The surface that this antibody Fv covered on the Pseudomonas peptidase inhibitor ran from a helix, across strands carrying exposed arginines, and along a loop rich in proline, threonine and aromatic residues.

Target: MPNNPDQCDVSVAQYTLGQKCTPELLEEVRALANGAPVRATGPTYPSTFDRRPRRINLHTNADRIIISIHCG

Starting design: VH: QVQLQESGPGLVKPSQTLSLTCSFSGFSFSDEDLYVGWIRQPSGKGLEWLAHINSDDFTGYNPSLKSRLTISKDTSKNQVSLKITSVTAADTAVYFCARIRIDYGNFDSWGQGTLVTVSS VL: DIQMTQSTSSLSASVGDRVTITCRASQSVSGFLNWYQQKPGKAVKLLIYWADSLQSGVPSRFSGSGSGTDYTLTISSLQQEDFATYFCQQFHNDPLTFGQGTKLEIK

Backbone model:
């Protein structure tokens, strides 16, 4: 399942839920995802309008706490 | 070593089109997470983001200026260009190009800027 | 658009002082905020990203803090080379926006 090169594996990032999203944590997830792109997004908008199926998005609340994870 | 350098006309007459070129080196523009963009600063004023573009031609434009802006790239020359149509004195500013690391939301390398004066 | 306000446009200080520069967002930017240093005739330099992370090559006397709408840049012991204009920038929402700057001058 997660071996599709055009889709991200969100399971490697599930341990981040409830943690503060930091640059160090983002790099840690990128390493666990074998170099797949990883970004943080805020509560209302993504920081860009692009979509990348292989990118892991760490979605945060207003306090930068990770509350959900999705591909895009 | 990442380097960016702006090139522009110096002086432009009102109603003409302002053309700027950013030449860069020291990074691969093939990385989709890297953008090159333009920021300007009128004398004694703050910075204003204008536009940016990545290797896949995803673009962003400042909505207040979008109707007059066109950003484009030439990957083979490591260049990004900006055109601003119908210029007025309000477009007099120092123009910077910069690399944007989109994952980190920052402008992590800047050129030195080039002054463009709009005067009759 | 998220408006970034730096309420102090100019600040005077002496070498060795601790300096604090503030930035306020019109709505929460969730710590997605960066700080830059600008000197005349030179390339703008990124100092702090994600509110409190120090960019590589930036001296440790620079630090950032804040959350929600309120952010600060601190220089713990001001050096001669630190006299410059400092800008905050948010990347929480498009369009990316900057504060109007705080000029740090020699007292």
């Amino acid at each position: 399942m997660p071996n599709n090169p055009d889709q991200c594996d969100v399971s490697v990032a599930q341990y981040t839920l409830g943690q503060k999203c930091t640059p160090e944590l983002l790099e840690e997830v990128r390493a666990l995802a074998n170099g797949a792109p990883v970004r943080a997004t805020g509560p209302t908008y993504p920081s860009t309008f692009d979509r990348r199926p292989r990118r892991i998005n760490l979605h945060t609340n207003a306090d930068r706490i990770i509350i959900s994870i999705h591909c895009g | 070593q990442v380097q960016l350098q702006e090139s522009g006309p110096g002086l432009v007459k009102p109603s003409q089109t302002l053309s700027l070129t950013c030449s860069f080196s020291g990074f691969s523009f093939s990385d989709e997470d890297l953008y090159v963009g333009w920021i300007r600063q009128p004398s004694g004023k703050g910075l204003e983001w204008l536009a940016h573009i990545n290797s896949d031609d995803f673009t962003g434009y400042n909505p207040s200026l979008k109707s007059r802006l066109t950003i484009s790239k030439d990957t083979s020359k490591n260049q990004v260009s900006l055109k601003i149509t119908s210029v007025t004195a309000a477009d007099t500013a120092v123009y910077f190009c910069a690399r944007i690391r989109i994952d980190y939301g920052n402008f992590d390398s800047w050129g030195q800027g080039t002054l463009v004066t709009v005067s009759s | 658009d998220i408006q970034m306000t730096q309420s102090t446009s100019s600040l005077s200080a002496s070498v060795g002082d601790r300096v604090t520069i503030t930035c306020r967002a019109s709505q929460s930017v969730s710590g997605f905020l960066n700080w830059y240093q600008q000197k005349p005739g030179k390339a703008v330099k990124l100092l702090i990203y994600w509110a409190d992370s120090l960019q590589s090559g930036v001296p440790s006397r620079f630090s950032g803090s804040g959350s929600g709408t309120d952010y600060t840049l601190t220089i713990s012991s001001l050096q001669q080379e630190d006299f410059a204009t400092y800008f905050c920038q948010q990347f929480h929402n498009d369009p990316l926006t900057f504060g109007q700057g705080t000029k740090l001058e020699i007292k």

All structures and binding effects described here were computed, not observed. Numbering is sequential along each chain, and binder residues are marked VH or VL.

At the start, VL Trp50 and VL Phe32 lay against the patch around target Ala40 and Arg64. VH Asp103 and VH Tyr104 met the helix, and VH Glu32 paired with target Arg52.

## Variant 1: VH 36, VL 92

From what the model said, VH Val36 to Ile with VL His92 to Asn likely enhanced binding. VH 36 had no steady target contact in either form. In CDR-L3, the histidine had rested on target Gly42 and Pro43, whereas the asparagine only grazed that loop. The contacts did not explain the gain. Both mutations were carried forward in the current lead.

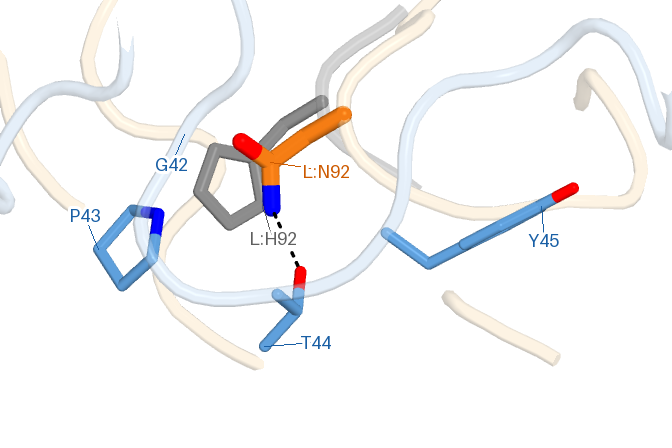
VL His92 to Asn, old side chain gray and new orange, beside target Gly42 through Tyr45 in blue. The close-ups each come from a single predicted structure, whose polar contacts are dashed; the discussion ignores those that don't recur across predictions.

## Variant 2: VH 59, VL 50

VH Thr59 to Ile and VL Trp50 to Gln, applied to the current lead, yielded a much looser predicted binder, with no reliable pose. The threonine had only brushed target Thr48, but the CDR-L2 tryptophan had covered target Pro23, Leu26, Ala40 and Arg64. Losing that broad ring seemed the likelier cause.

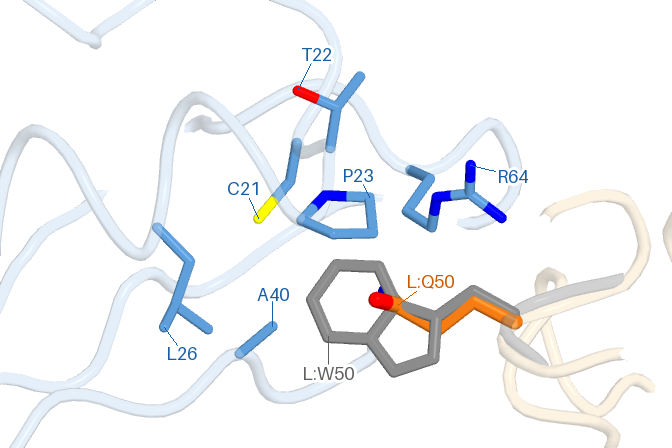
VL Trp50 to Gln, overlaid on the earlier pose, with target Pro23, Leu26, Ala40 and Arg64.

## Variant 3: VH 35, VL 30 and 32

Combining VH Tyr35 to Lys, VL Ser30 to Arg and VL Phe32 to Trp was predicted to be strongly unfavorable for binding. The Fv could not be placed with confidence. The tyrosine had hydrogen-bonded to target Asp50 and Arg52, the serine had touched target Ala62, and the phenylalanine had covered target Ala40 through Gly42. Lost hydrogen bonds or crowding at CDR-L1 could have been responsible.

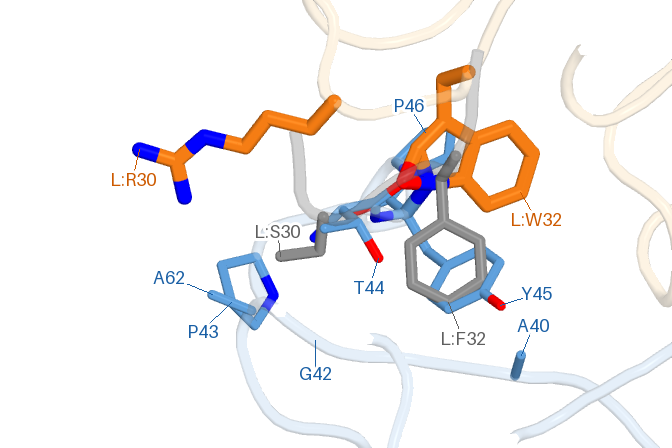
VL Phe32 to Trp and VL Ser30 to Arg, with target Ala40, Gly42, Pro43 and Ala62.

## Variant 4: VL 32 and 50

According to the model, VL Phe32 to His with VL Trp50 to Glu likely diminished binding greatly. Both rings had lain against target Ala40 and Arg64. Glutamate might in principle pair with that arginine, but no dependable pose emerged, suggesting that more polar side chains could not replace the packing.

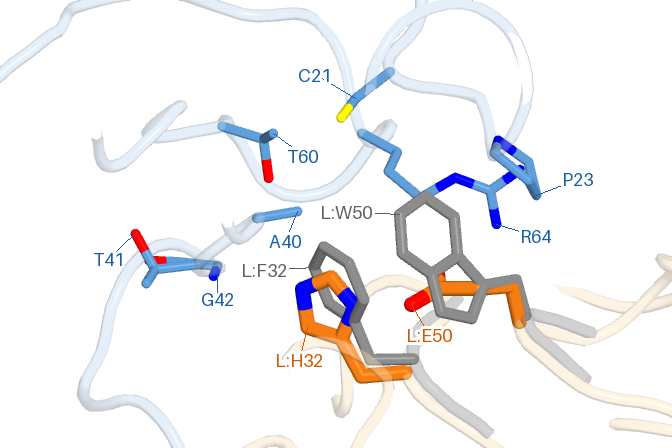
VL Phe32 to His and VL Trp50 to Glu, overlaid on the earlier pose, with target Pro23, Ala40 and Arg64.

## Variant 5: VL 30, 32 and 51

VL Ser30 to Asp, VL Phe32 to Met and VL Ala51 to Gly gave a far looser binder in the prediction, and its placement was uncertain. The serine had sat on target Ala62, and the alanine had skimmed target Arg64. Flexible methionine may have been a poor substitute for the flat ring, though glycine could also have loosened CDR-L2.

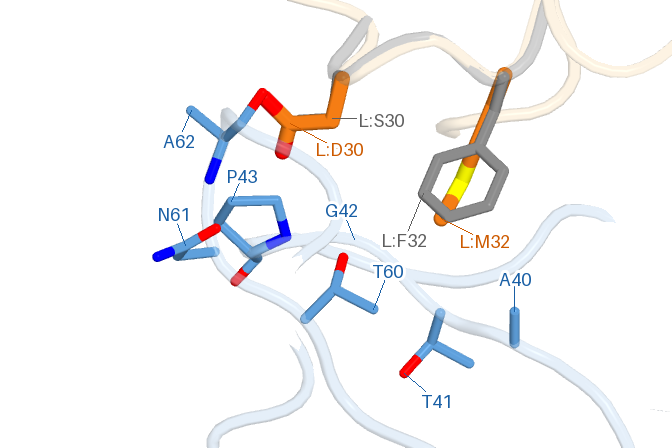
VL Phe32 to Met and VL Ser30 to Asp, overlaid on the earlier pose, with target Thr41, Gly42 and Ala62.

## Variant 6: VL 30 and 32

VL Ser30 to Trp with VL Phe32 to Gln was computed to be highly unfavorable. This put a bulky residue where a small one had met target Ala62 and removed the ring from target Thr41 and Gly42. Either change might have spoiled the fit, and the pose was too uncertain to interpret.

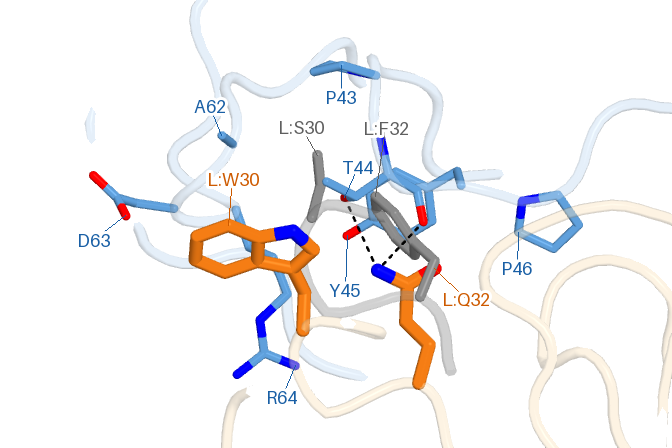
VL Phe32 to Gln and VL Ser30 to Trp, with target Pro43, Ala62 and Arg64.

## Variant 7: VH 58, VL 31 and 95

The model indicated that VH Phe58 to Asn, VL Gly31 to Asp and VL Pro95 to Phe likely diminished binding. The new VL Asp31 formed a salt bridge with target Arg64, and VL Asp94 gained one with target Arg39, while VL 95 stayed out of steady contact. In CDR-H2, however, VH 58 lost its packing against target Asp50. That loss, or a change in CDR-L3 shape without its proline, may have outweighed the new charge pairs.

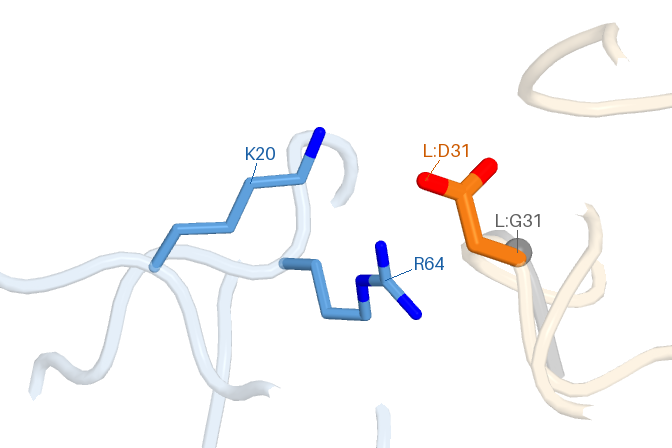
VL Gly31 to Asp, with target Lys20 and Arg64.

## Variant 8: VH 35, VL 50 and 91

Applied together, VH Tyr35 to His, VL Trp50 to Val and VL Phe91 to Thr were expected to yield a much looser binder. No trustworthy pose was found. The shorter side chains probably could not reproduce the tyrosine's bonds to target Asp50 and Arg52 or the tryptophan's wide coverage. VL Phe91 had made no steady target contact, but might have supported neighboring loops.

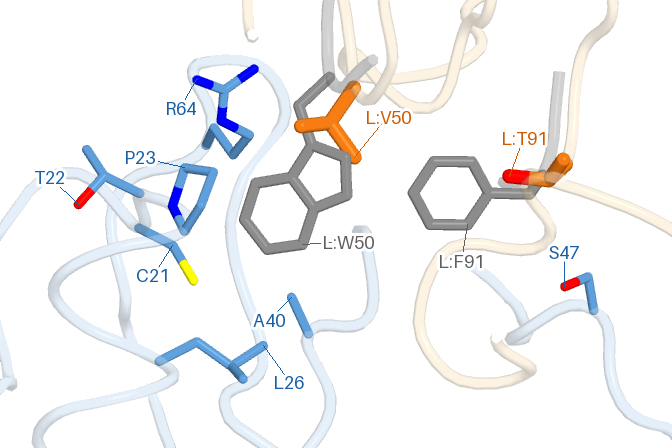
VL Trp50 to Val and VL Phe91 to Thr, overlaid on the earlier pose, with target Pro23, Leu26, Ser47 and Arg64.

## Variant 9: VH 32, 104 and 105

The set of VH Glu32 to Asp, VH Tyr104 to Phe and VH Gly105 to Ile was predicted to be strongly favorable. In CDR-H3, where glycine had made no steady contact, isoleucine packed against target Tyr45 and Phe49. VH Phe104 stayed on target Pro23 and Leu26 while giving up the hydrogen bond to target Glu27. VH Tyr35 gained packing on target Phe49, and it and VH His52 bonded to the backbone of target Asp50 and Thr48, respectively.

Meanwhile, shortening VH 32 cost its contacts with target Pro37, Arg52 and Arg54, and VL Phe32 left target Ala40. Burying the target's aromatic loop residues plausibly outweighed these losses, although no mutation was tested alone. All three were kept, making this the current lead.

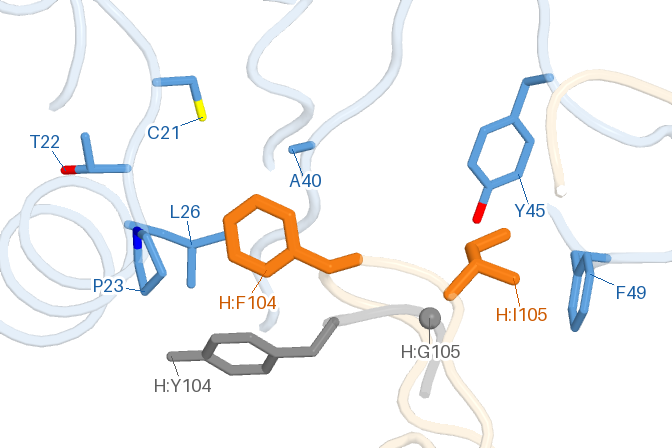
VH Tyr104 to Phe and VH Gly105 to Ile, with target Pro23, Leu26, Tyr45 and Phe49.

## Variant 10: VH 35, VL 94

By the model's account, VH Tyr35 to Arg with VL Asp94 to Ile likely weakened binding sharply. The arginine formed a salt bridge with target Asp50, but lost the ring's packing on target Phe49 and sat near target Arg52 and Arg55, which presumably repelled it. The isoleucine reached target Phe49 at the price of hydrogen bonds to target Ser47 and Thr48.

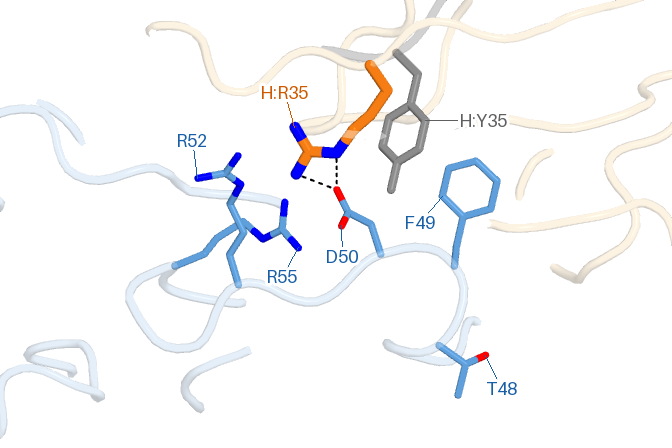
VH Tyr35 to Arg, with target Phe49, Asp50, Arg52 and Arg55.

## Variant 11: VH 33, 60 and 103

VH Asp33 to Gly, VH Gly60 to Leu and VH Asp103 to Ser produced a far looser modelled binder. The aspartates' salt bridges to target Arg55 and Arg30 disappeared, as did the contacts VH Tyr35 and VH His52 had gained in variant 9. The leucine touched target Ser47 and the serine bonded to the backbone of target Val38, apparently too little to compensate.

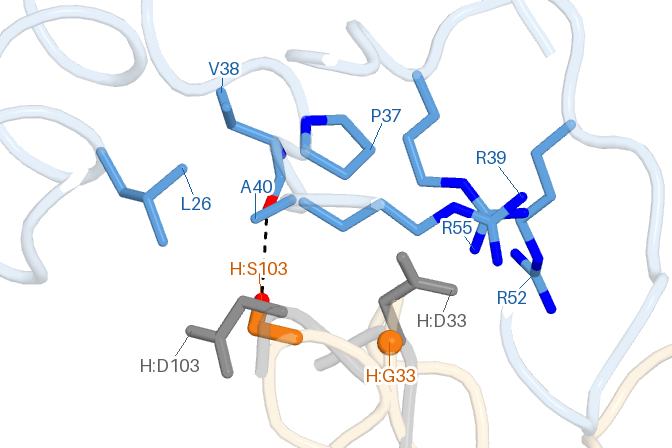
VH Asp103 to Ser and VH Asp33 to Gly, with target Val38, Arg52 and Arg55.

## Variant 12: VL 32 and 96

VL Phe32 to Tyr with VL Leu96 to Phe was roughly neutral for predicted binding. Tyrosine kept the ring on target Thr41 and Gly42, reached target Ala40 and Arg64, and hydrogen-bonded to target Thr60. VL Phe96 retained contact with target Phe49 and added Pro46. The extra contacts brought no clear benefit, and the current lead stayed.

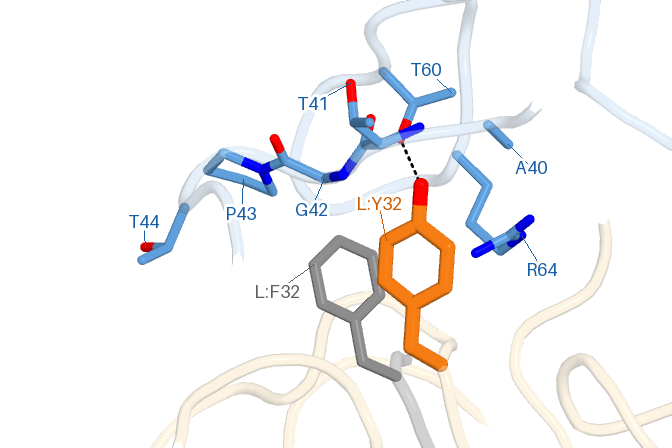
VL Phe32 to Tyr, with target Ala40, Thr41, Gly42, Thr60 and Arg64.

## Variant 13: VH 54 and 102, VL 32

From the model, VH Asn54 to Tyr, VH Ile102 to Phe and VL Phe32 to Leu likely reduced binding by a wide margin. The new tyrosine leaned on target Arg52, but VH 102, VH Tyr35 and VH Ile100 all lost their packing on target Phe49. VL Leu32 scarcely reached target Gly42. Poorer coverage at either end of the loop could have explained the drop.

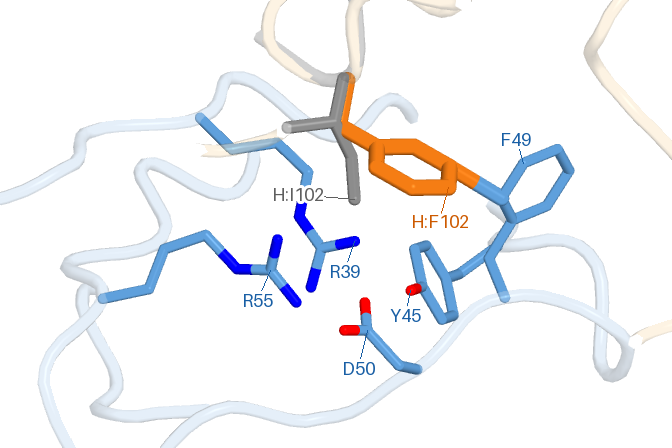
VH Ile102 to Phe, with target Arg39, Phe49, Asp50 and Arg55.

## Variant 14: VH 35 and 60

On the current lead, VH Tyr35 to Thr and VH Gly60 to Arg were predicted to give a much looser binder. Threonine, probably too short to reach from CDR-H1, held neither target Phe49 nor Asp50. The arginine bonded to the backbone of target Thr48, but VH His52 lost its own bond to that backbone and VH Phe58 stopped packing there.

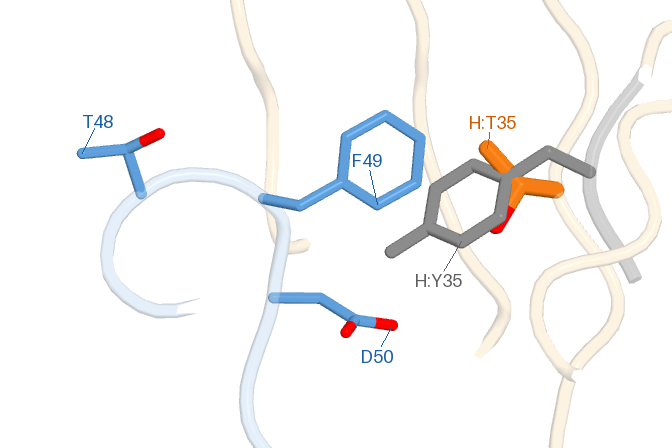
VH Tyr35 to Thr, with target Thr48, Phe49 and Asp50.

## Variant 15: VH 102, VL 94

VH Ile102 to Gly with VL Asp94 to Asn was computed to be about neutral. Glycine gave up target Phe49, and asparagine touched target Thr48 without the aspartate's hydrogen bonds. The pose shifted, trading several polar contacts for new ones between CDR-H1 and target Pro37 and Arg52, which may have balanced the losses. Neither mutation was kept.

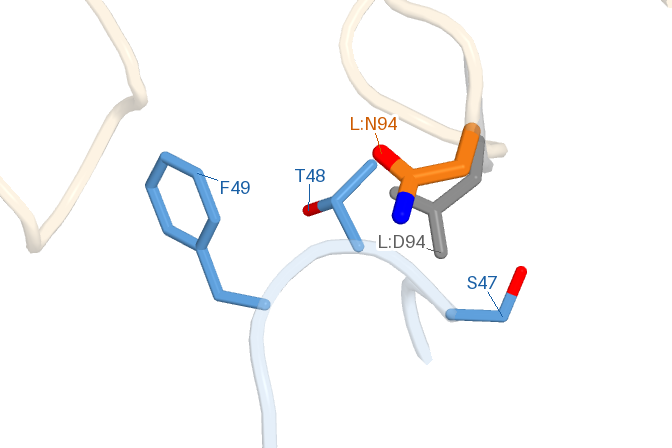
VL Asp94 to Asn, with the old binder overlaid on the new pose, beside target Ser47, Thr48 and Phe49.

## Variant 16: VH 35, VL 53

The model suggested that VH Tyr35 to Gly with VL Ser53 to Asn greatly diminished binding. VL 53 touched target Pro23 in both forms, whereas glycine lost the tyrosine's hold on target Phe49 and Asp50. That pointed to the missing tyrosine, for which a new bond from VH Asn54 to target Asp50 seemed a poor replacement.

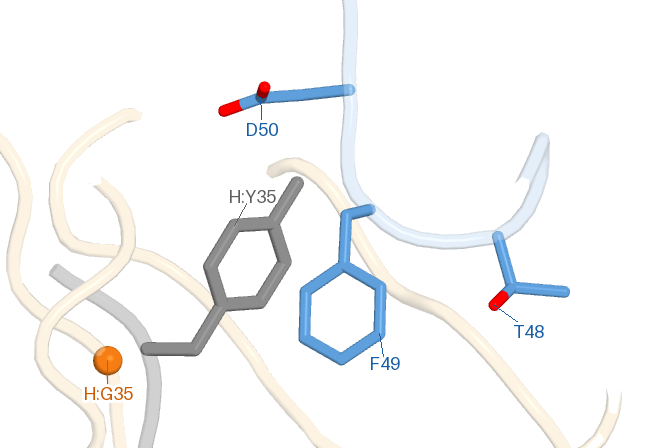
VH Tyr35 to Gly, with target Thr48, Phe49 and Asp50.

## Variant 17: VH 103, VL 52 and 96

VH Asp103 to Arg, VL Asp52 to Asn and VL Leu96 to Glu yielded a far looser predicted binder that could not be positioned reliably. The aspartates had paired with target Arg30 and Arg64, and the leucine had lain against target Phe49. Reversing one charge, removing another and placing an acid beside a hydrophobic ring could each have hurt.

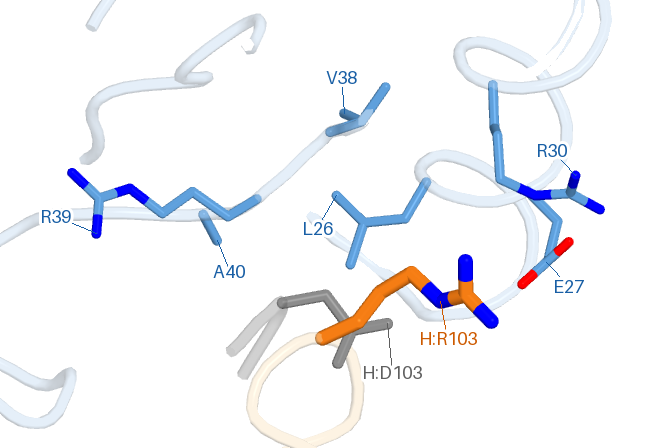
VH Asp103 to Arg, with target Leu26, Glu27 and Arg30.

## Variant 18: VH 102, VL 92

VH Ile102 to Gly with VL Asn92 to His was essentially neutral in the model. VH 102 exchanged packing on target Phe49 for a hydrogen bond from its backbone to target Tyr45, and VH Ile105 gained target Pro46. Histidine preserved the asparagine's bonds to target Thr44 and also touched Pro43, so either residue seemed acceptable there. The pair was not adopted.

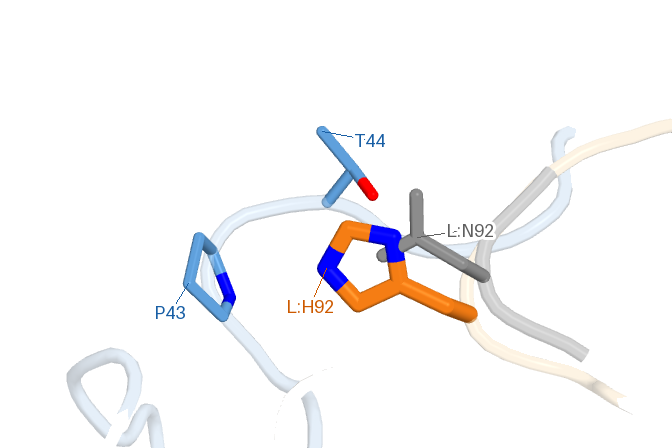
VL Asn92 to His, with target Pro43 and Thr44.

## What this target wanted

The best design overall was variant 9, predicted to bind far better than the start, with moderate confidence in its interface. It carried VH Glu32 to Asp, VH Val36 to Ile, VH Tyr104 to Phe, VH Gly105 to Ile and VL His92 to Asn.

Final design: VH: QVQLQESGPGLVKPSQTLSLTCSFSGFSFSDDDLYIGWIRQPSGKGLEWLAHINSDDFTGYNPSLKSRLTISKDTSKNQVSLKITSVTAADTAVYFCARIRIDFINFDSWGQGTLVTVSS VL: DIQMTQSTSSLSASVGDRVTITCRASQSVSGFLNWYQQKPGKAVKLLIYWADSLQSGVPSRFSGSGSGTDYTLTISSLQQEDFATYFCQQFNNDPLTFGQGTKLEIK

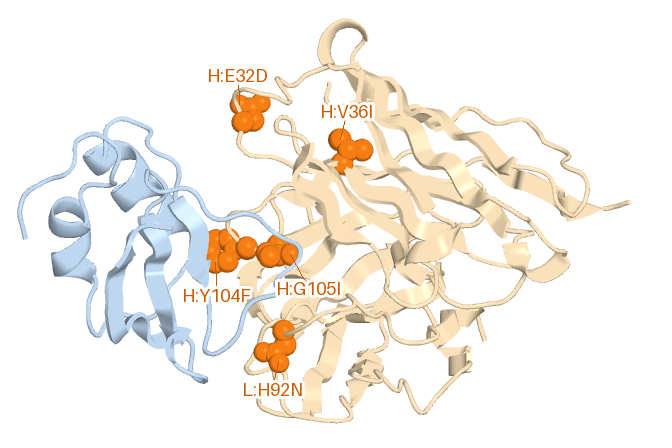
The final complex, with the target pale blue, the binder pale orange and side chains that differ from the start as orange spheres.

The predictions favored surrounding target Phe49 with aromatic and aliphatic side chains, including VH Tyr35, His52, Phe58, Ile100 and Ile105, plus VL Leu96. Tyrosine seemed especially suited to VH 35, supplying both a ring and hydrogen bonds to target Asp50. They also favored VH Phe104 against the helix, VL Trp50 by target Ala40, and phenylalanine or tyrosine at VL 32. Around this packing, aspartates at VH 33, VH 56, VH 103 and VL 52 matched target Arg55, Arg52, Arg30 and Arg64, respectively. There was some latitude for glycine at VH 102, histidine at VL 92 and asparagine at VL 94.

The predictions disfavored replacing VH Tyr35 or VL Trp50, stripping out those arginine-paired aspartates, or bringing positive charge near the target's arginines. New salt bridges did not rescue variants that had lost aromatic packing. Because mutations always came in groups, these preferences remained inferences about the individual positions.